The target was a DUF1330 domain-containing protein from Pseudomonadota. The site addressed by the binder, a nanobody (VHH), spanned helices, strands and the loops joining them.

Target sequence: MTAFFVATSQVKDPEKFAQYGQQAAATLGEYGGELVIKGKFSGNLSGANEHDAVGVIKFPSMSNLQSWYDSPNYQALLPLREQAVFMNISTYAVPE

Starting nanobody: QLQLVESGGGLVQAGGSLRLSCTASGFDHVMGWFRQGPGKEREFVASINVSGGGTYYADSVKGRFTISRDNAKNTLYLQMNSLKSEDTAVYYCAAIDLVNSYYNEDNQVLDYWGKGTRVTVSS

The two are predicted to dock like this:
Amino acid sequence: MTAFFVATSQVKDPEKFAQYGQQAAATLGEYGGELVIKGKFSGNLSGANEHDAVGVIKFPSMSNLQSWYDSPNYQALLPLREQAVFMNISTYAVPE
Amino acid sequence: QLQLVESGGGLVQAGGSLRLSCTASGFDHVMGWFRQGPGKEREFVASINVSGGGTYYADSVKGRFTISRDNAKNTLYLQMNSLKSEDTAVYYCAAIDLVNSYYNEDNQVLDYWGKGTRVTVSS
């Protein structure tokens, strides 16, 4: 296991966010993407966060993760994502 | 189960104001208002995040409608000003379970809906 992303979300249109989440989830498997954990914001212990939710998805490699993000099927969802949510997506590599 | 009950609908003249309320049996969700006009599909109106600090509006109501919430009273509000005849609709309060919707194949679009309250704007 060598890569994952952390996505934090502040919802714009809740109905479109649910549609985006379902459709985006369907694009992960081809690239080995798997949900690790997801959660609702509960408060800050230190620092600031205004986003309501977080999801963590892991991939076999950073190359798999990048190929997923750049894939035609995922990229086709970007118009829906922009209507649905303010999303920050940060990527992380696990050192080998 | 989360129960949502809207109130405050009614008949109002164009240019007037109306405030809708939605009470909930629990109140830790992103909340929204949707509406369905005669012969139209349901459309998004406004949303508010759990803390109340993040709001978002459809272009058709921006500047005229204000969403707010009182978490101590488990109540969501929609203040509607400068009403137009095209605002005539049944207005629905809704709550989304973010965990169910976020990267979720199970995917119900919004888990909880009220029965709606009718707003009629006369010209």
């Amino acid at each position: 296991m060598t890569a994952f992303f952390v996505a934090t979300s502040q919802v714009k249109d809740p109905e479109k966010f649910a549609q985006y989440g379902q459709q985006a989830a369907a694009t992960l498997g081809e690239y080995g993407g798997e949900l690790v954990i997801k959660g609702k914001f509960s408060g800050n212990l230190s620092g600031a966060n205004e986003h309501d939710a977080v999801g963590v998805i892991k991939f076999p490699s950073m190359s798999n993760l990048q190929s997923w993000y750049d894939s035609p099927n995922y990229q086709a969802l970007l118009p829906l994502r922009e209507q649905a949510v303010f999303m920050n997506i940060s990527t992380y590599a696990v050192p080998e | 189960q989360l129960q949502l009950v809207e109130s405050g609908g009614g008949l109002v003249q164009a240019g007037g104001s109306l405030r809708l309320s939605c009470t909930a049996s629990g109140f830790d969700h992103v909340m929204g208002w949707f509406r369905q006009g005669p012969g139209k599909e349901r459309e998004f109106v406004a949303s508010i995040n759990v803390s109340g600090g993040g709001t978002y509006y459809a272009d058709s109501v921006k500047g005229r409608f204000t969403i707010s919430r009182d978490n101590a009273k488990n109540t969501l509000y929609l203040q509607m000003n400068s009403l137009k005849s095209e605002d005539t609709a049944v207005y629905y309060c809704a709550a989304i379970d973010l965990v169910n919707s976020y990267y979720n194949e199970d995917n119900q679009v919004l888990d909880y809906w009220g029965k709606g309250t009718r707003v009629t704007v006369s010209s």

All structures and effects on binding were computed rather than measured, each outcome reflecting a prediction model's judgment of the interface. Residues are numbered sequentially along each chain, without an antibody numbering scheme.

## Mutant 1

In the starting nanobody, Tyr56 lay against target Lys12, and Val109 grazed target Ala18. In terms of predicted binding, Y56R/V109W was a large step backward. The model found no reliable placement for the mutant. Arginine beside a lysine might be repelled, but the bulky tryptophan could also have contributed.

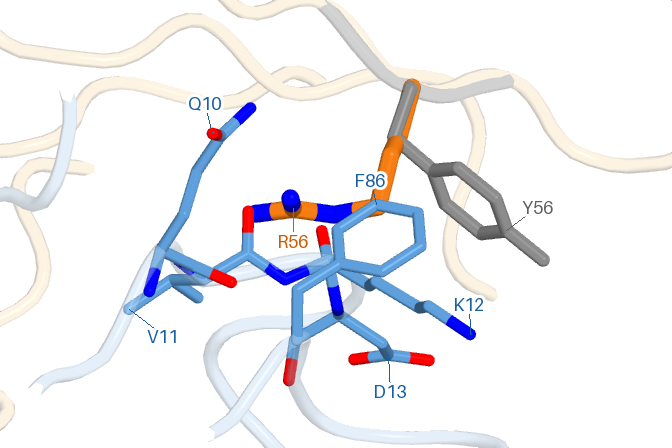
Y56R overlaid on the earlier pose near target Lys12 and Asp13, with the old side chain gray, the new one orange and target residues blue. Here and below, any dashes link polar atoms that lie close in one sampled model; some don't hold up in repeat predictions, and the text doesn't count them.

## Mutant 2

V30H/Y56K changed binder Val30, which rested on target Asp52, along with the tyrosine against target Lys12. Our model estimated that the pair sharply diminished binding. The pose was uncertain, so crowding by histidine and repulsion between lysines remained only possibilities.

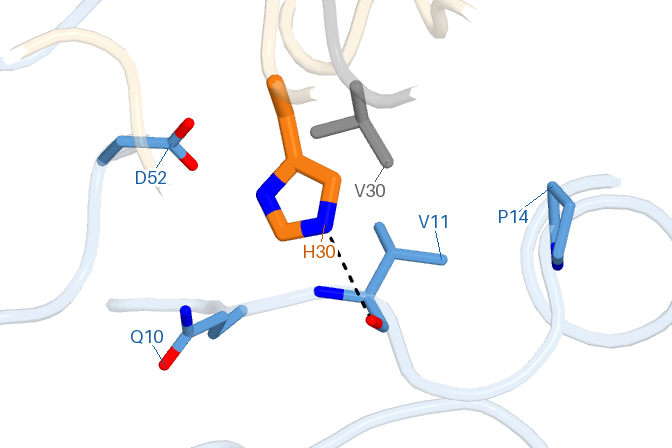
V30H with target Gln10, Val11, Pro14 and Asp52.

## Mutant 3

Y102A/Q108N altered binder Gln108, which had no stable partner, and Tyr102, which touched target residues including Phe17 and Val54 and hydrogen-bonded to Ser9 and the backbones of Ala7 and Gly55. The prediction against the target was essentially no effect. Ala102 kept the Phe17 contact and a main-chain hydrogen bond to target Lys38, suggesting that the tyrosine's many side-chain contacts brought little net benefit.

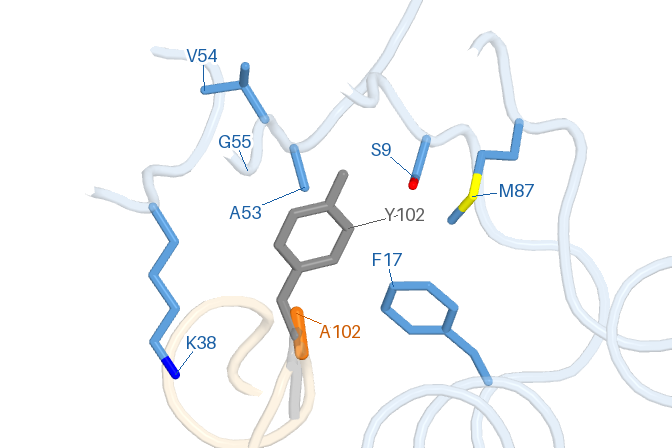
Y102A with target Ser9, Phe17, Lys38 and Gly55.

## Mutant 4

S47D/V99N replaced binder Ser47, hydrogen-bonded to the target's Lys12 backbone beside Pro14, and Val99, which lay along target Lys38 to Lys40. For modelled binding, this was a step back from the running best. No dependable pose emerged. Aspartate may have disrupted the serine's hydrogen bond, or asparagine may have packed less well than valine.

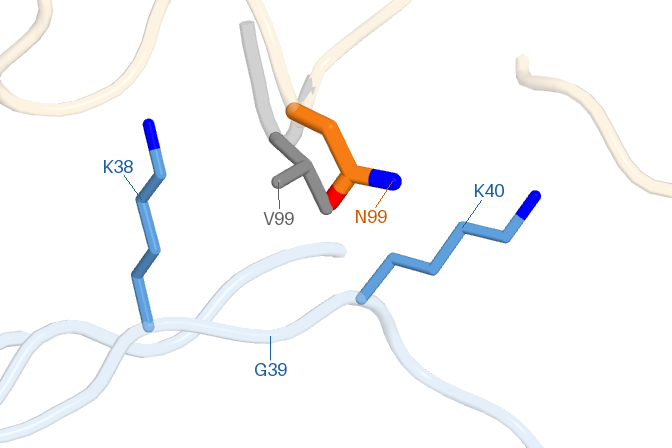
V99N with target Lys38, Gly39 and Lys40.

## Mutant 5

V30D/N49R swapped two binder residues that both leaned on target Asp52. The model estimated that binding fell steeply, and it could not settle on a pose. An aspartate facing Asp52 could be repelled, although the long arginine might equally have been hard to accommodate.

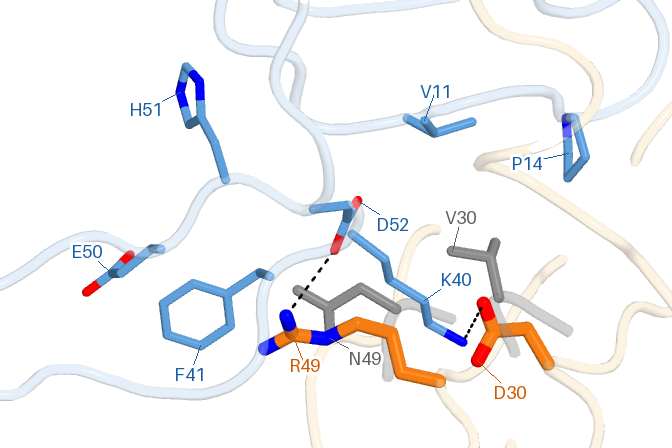
V30D/N49R with target Glu50, His51 and Asp52.

## Mutant 6

S51Q lengthened binder Ser51, which had no consistent contact with the target. The predicted effect was favorable, and this mutant became the running best. Gln51 reached target Phe41 and hydrogen-bonded to the backbone of target Asn49. Its extra length and terminal amide probably let it engage loops beyond serine's reach.

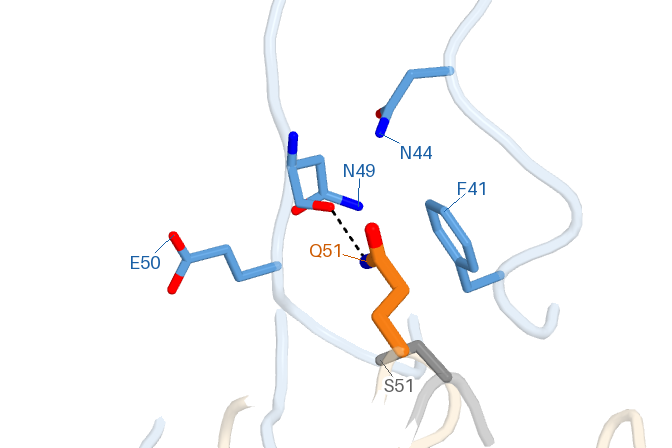
S51Q with target Phe41, Asn44, Asn49 and Glu50.

## Mutant 7

Q51F/N104I exchanged that glutamine, with its two loop contacts, and binder Asn104, which skimmed target Gly21 and Gln22. In computed binding, it was a step backward. Phe51 still met target Phe41 but lost the hydrogen bond, while Ile104 made only glancing contacts. The missing amide was a plausible cause, though neither swap was tested alone.

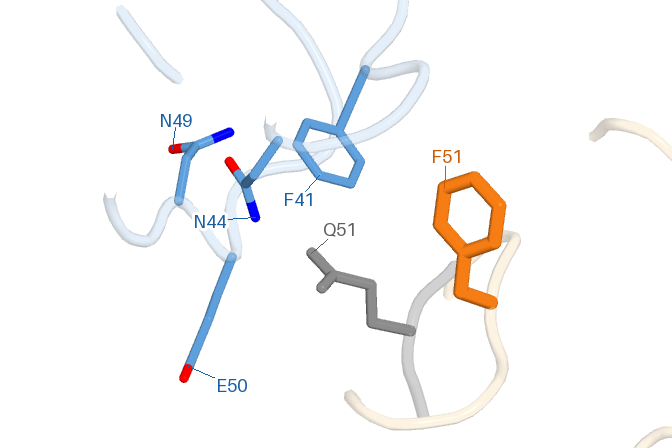
Q51F with target Phe41 and Asn49.

## Mutant 8

N49S shortened binder Asn49, which now hydrogen-bonded to the backbone of target Glu50. Our model estimated that binding hardly changed, and the swap was not kept. Ser49 only brushed target Asp52, while binder residues 101 to 103 picked up contacts. The lost bond was apparently either minor or compensated.

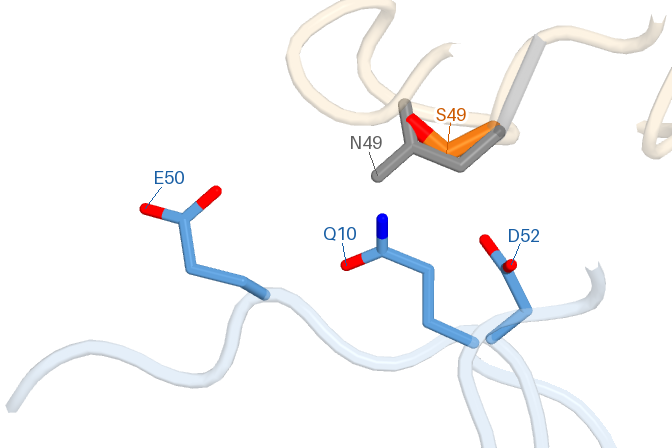
N49S with target Gln10, Glu50 and Asp52.

## Mutant 9

Y103L/V109K replaced binder Tyr103, seated on target Phe5, Ala25 and Ile57, and Val109, now touching target Glu15. The computed verdict was no appreciable effect. Leu103 retained only Ile57, and Lys109 found no lasting partner. A smaller hydrophobic residue may have sufficed at 103, helped by new contacts nearby.

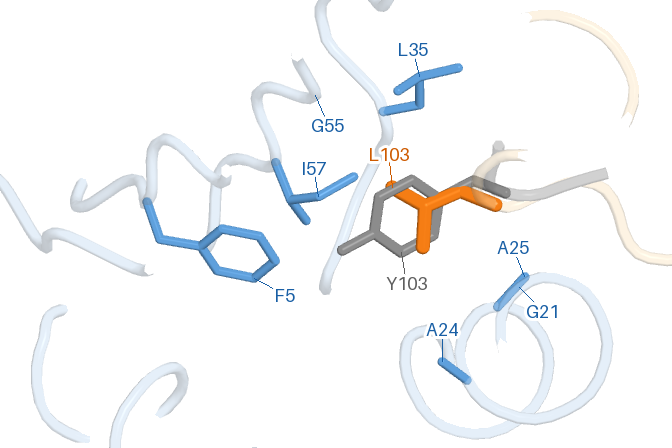
Y103L with target Phe5, Ala25 and Ile57.

## Mutant 10

S47F/Y56Q changed two binder neighbors of target Lys12: the serine bonded to its backbone and the tyrosine lying against it. Predicted binding fell far behind the running best, with no trustworthy pose. Phenylalanine's side chain cannot supply serine's hydrogen bond, and glutamine lacks tyrosine's flat ring, so either could have been responsible.

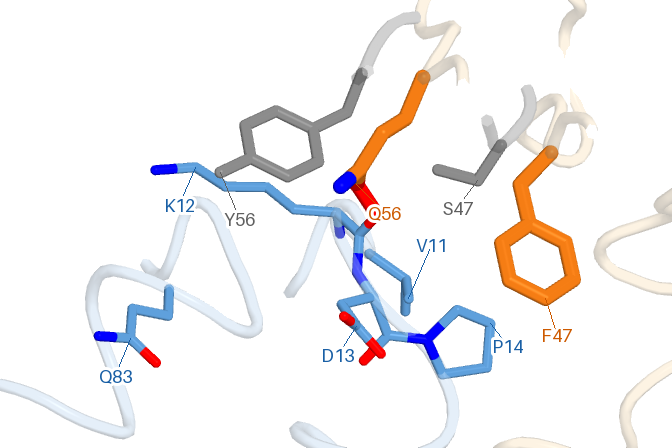
S47F/Y56Q with target Lys12, Asp13 and Pro14.

## Mutant 11

Y102K/L110Y altered binder Tyr102, nestled among target Phe17, Lys38 and residues 53 to 55, and Leu110, which touched target Pro14. The model estimated that the swaps greatly diminished binding, and it placed the mutant only uncertainly. Burying a positive charge near Lys38 might have been costly, as might extra bulk against Pro14.

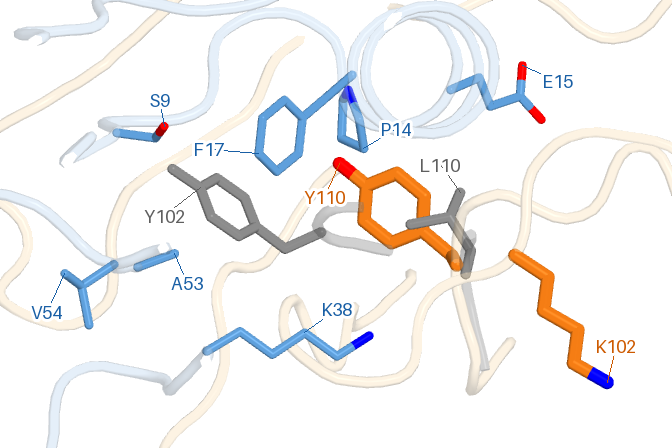
Y102K/L110Y overlaid on the earlier pose, with target Pro14, Phe17 and Lys38.

## Mutant 12

L98D/Y103F changed binder Leu98, which contacted target Val11, Phe17, Asp52 and Ala53, and Tyr103, on target Phe5, Ala25 and Ile57. The prediction was favorable, and both swaps joined S51Q in the running best.

Phe103 kept the tyrosine's partners and added target Ala24, while binder Asn100 gained a backbone hydrogen bond to target Lys38. Asp98 held on to Val11 and Phe17 but sat near the like-charged Asp52. A nonpolar ring on a nonpolar patch may have outweighed that repulsion, though the two swaps were never separated.

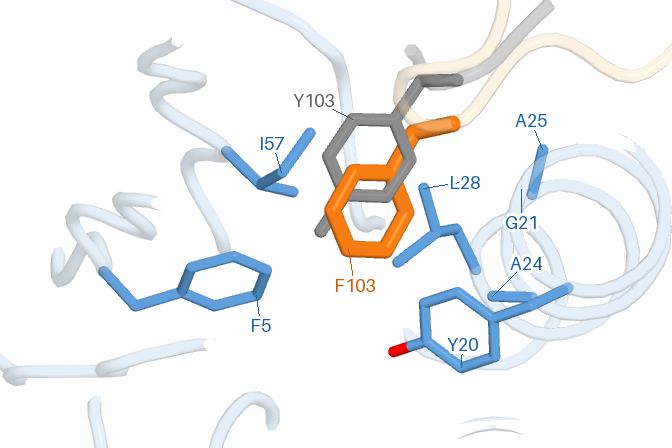
Y103F with target Phe5, Ala24, Ala25 and Ile57.

## Mutant 13

N100F/E105L replaced binder Asn100, with its backbone bond to target Lys38, and Glu105, which made a backbone bond to target Gln22 and rested on Ala25 and Ala26. In terms of expected binding, it was a step backward. Phe100 spread across target residues 38 to 40 and Ala53, but Leu105 disengaged, and binder Asp98 lost its packing. The new contacts seemingly failed to repay those losses.

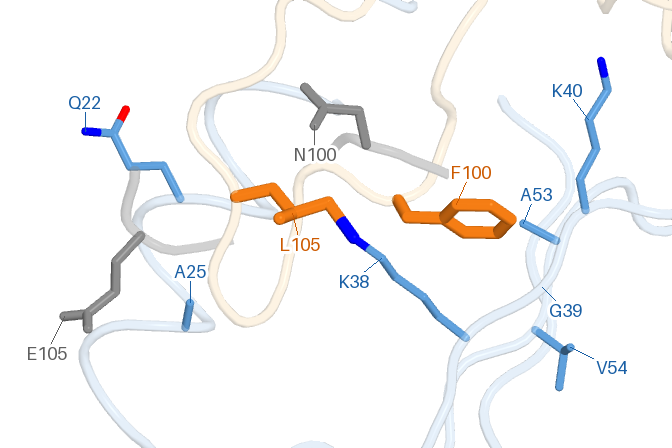
N100F/E105L with target Gln22, Ala25, Lys38 and Lys40.

## Mutant 14

N49S/Y102F changed binder Asn49, then contacting target Gln10 and Glu50, and Tyr102, hydrogen-bonded to target Ser9 and the Ala7 backbone. Our model estimated that the pair boosted binding, and both swaps were carried forward.

Ser49 stayed against Gln10. Phe102 settled among target Ala7, Leu35, Lys38, Gly55 and Met87, and binder Phe103 gained target Tyr20 and Trp68. Because N49S alone had been neutral in an earlier background, Y102F was the likelier contributor. Removing the hydroxyl perhaps let both rings fit the hydrophobic surface more closely.

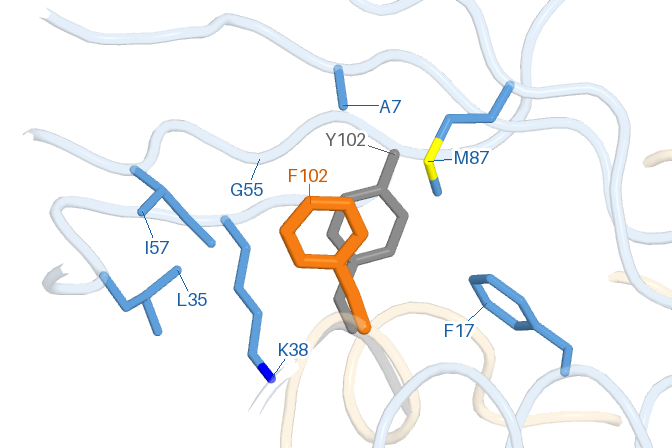
Y102F with target Ala7, Leu35, Lys38 and Met87.

## Mutant 15

Y56E put an acid in place of the binder tyrosine lying against target Lys12. The predicted effect was strongly unfavorable. Glu56 still touched Lys12 but formed no salt bridge, and binder Asp28 lost its salt bridge to target Lys40. This single swap suggested that a ring along the lysine's hydrocarbon stem mattered more than an opposite charge, consistent with the earlier mutants at 56.

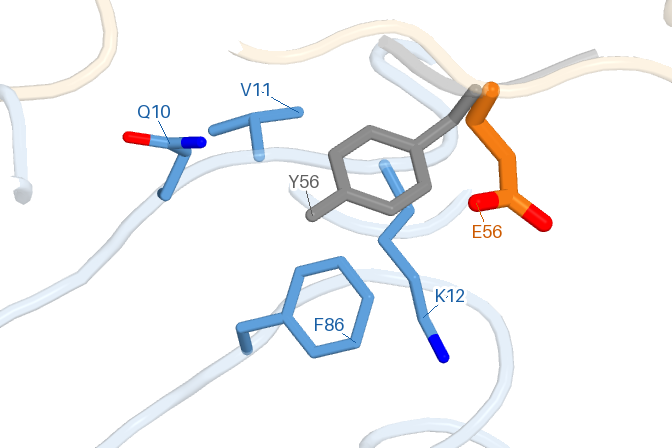
Y56E with target Gln10, Val11, Lys12 and Phe86.

## Mutant 16

V109P replaced a binder valine that only just reached target Ala18. For predicted binding, it was neither a gain nor a loss, so valine stayed. Pro109 made no persistent contact, as would be expected of a peripheral position that contributed little.

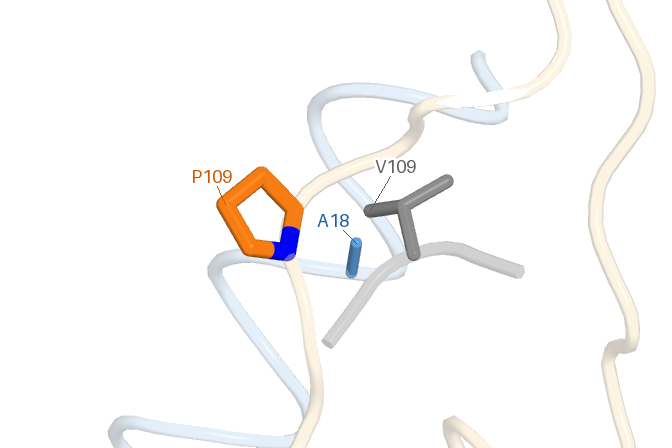
V109P with target Ala18.

## Mutant 17

I96R/N100R swapped binder Ile96, which sat on target Pro14, and Asn100, backbone-bonded to target Lys38. The model estimated a large drop in binding. Both interactions disappeared, leaving Arg96 grazing target Ala18 and Arg100 grazing Lys38. Lost hydrophobic packing, repulsion from the lysine, or both could explain it.

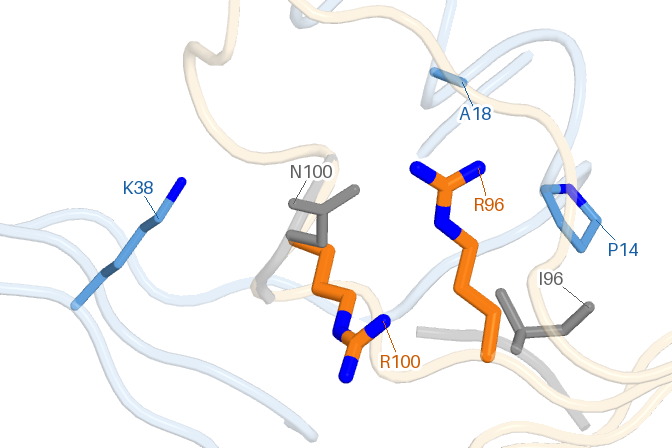
I96R/N100R with target Pro14, Ala18 and Lys38.

## Mutant 18

F103N removed the binder ring surrounded by target Phe5, Tyr20, Ala24, Ala25, Leu28, Ile57 and Trp68. The computed result was highly unfavorable. Asn103 made only a backbone-to-backbone hydrogen bond with target Gly21, and binder Ser49 and Asp98 lost packing too. A small polar side chain probably could not fill this hydrophobic pocket, where tyrosine and leucine had been tolerated.

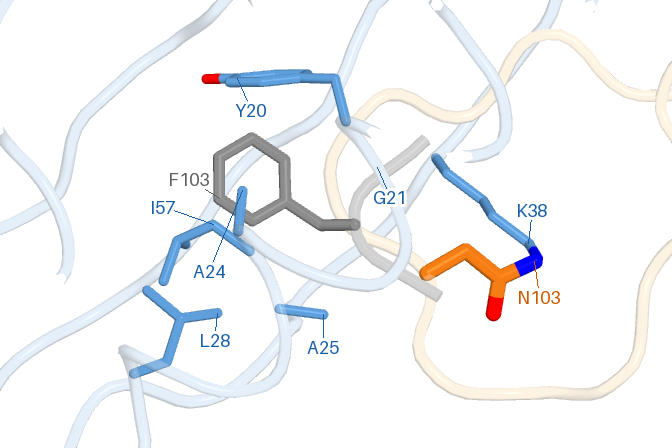
F103N with target Tyr20, Gly21, Ala24 and Ile57.

## Mutant 19

Q51I/Y56K replaced binder Gln51, which engaged target Phe41 and Asn49, and Tyr56, on target Lys12. In modelled binding, it was a long step back from the running best. Ile51 kept Phe41 without the hydrogen bond, and Lys56 scarcely reached Lys12. Given Y56E, losing the ring was a likely cause, though isoleucine may have added to the cost.

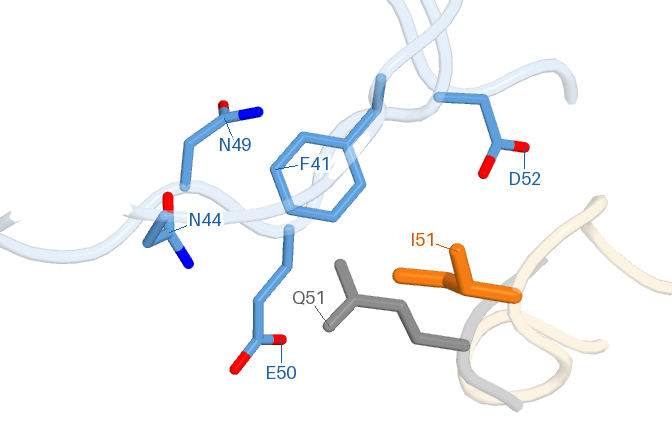
Q51I with target Phe41, Asn44 and Asn49.

## The resulting design

The overall best was mutant 14, carrying N49S/S51Q/L98D/Y102F/Y103F. Its predicted binding was far better than the starting nanobody's, and its interface was modelled with confidence.

Final nanobody: QLQLVESGGGLVQAGGSLRLSCTASGFDHVMGWFRQGPGKEREFVASISVQGGGTYYADSVKGRFTISRDNAKNTLYLQMNSLKSEDTAVYYCAAIDDVNSFFNEDNQVLDYWGKGTRVTVSS

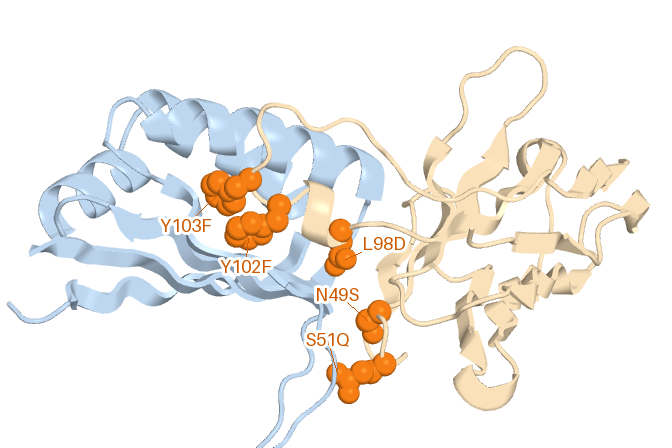
The final complex, with the target pale blue, the binder pale orange and side chains that differ from the start as orange spheres.

## What this target wanted

The predictions favored phenylalanine at binder positions 102 and 103, facing a hydrophobic surface that included target Phe5, Leu35, Ile57 and Met87. Position 103 appeared to need hydrophobic bulk, whereas 102 tolerated alanine. They also favored tyrosine at 56 against target Lys12, and glutamine at 51 to reach target Phe41 and the Asn49 backbone.

Paired swaps gave weaker support for keeping a small hydrogen-bonding serine at binder position 47 and nonpolar residues at 30, 96 and 99. Position 49 accepted asparagine or serine, and 109 accepted valine, proline or lysine. Binder Asp98 was carried along without evidence that it helped by itself.

The predictions argued most clearly against a small polar residue at 103 and against trading the ring at 56 for a charge, even a complementary one. More tentatively, they disfavored positive charges at 100 or 102, close to target Lys38.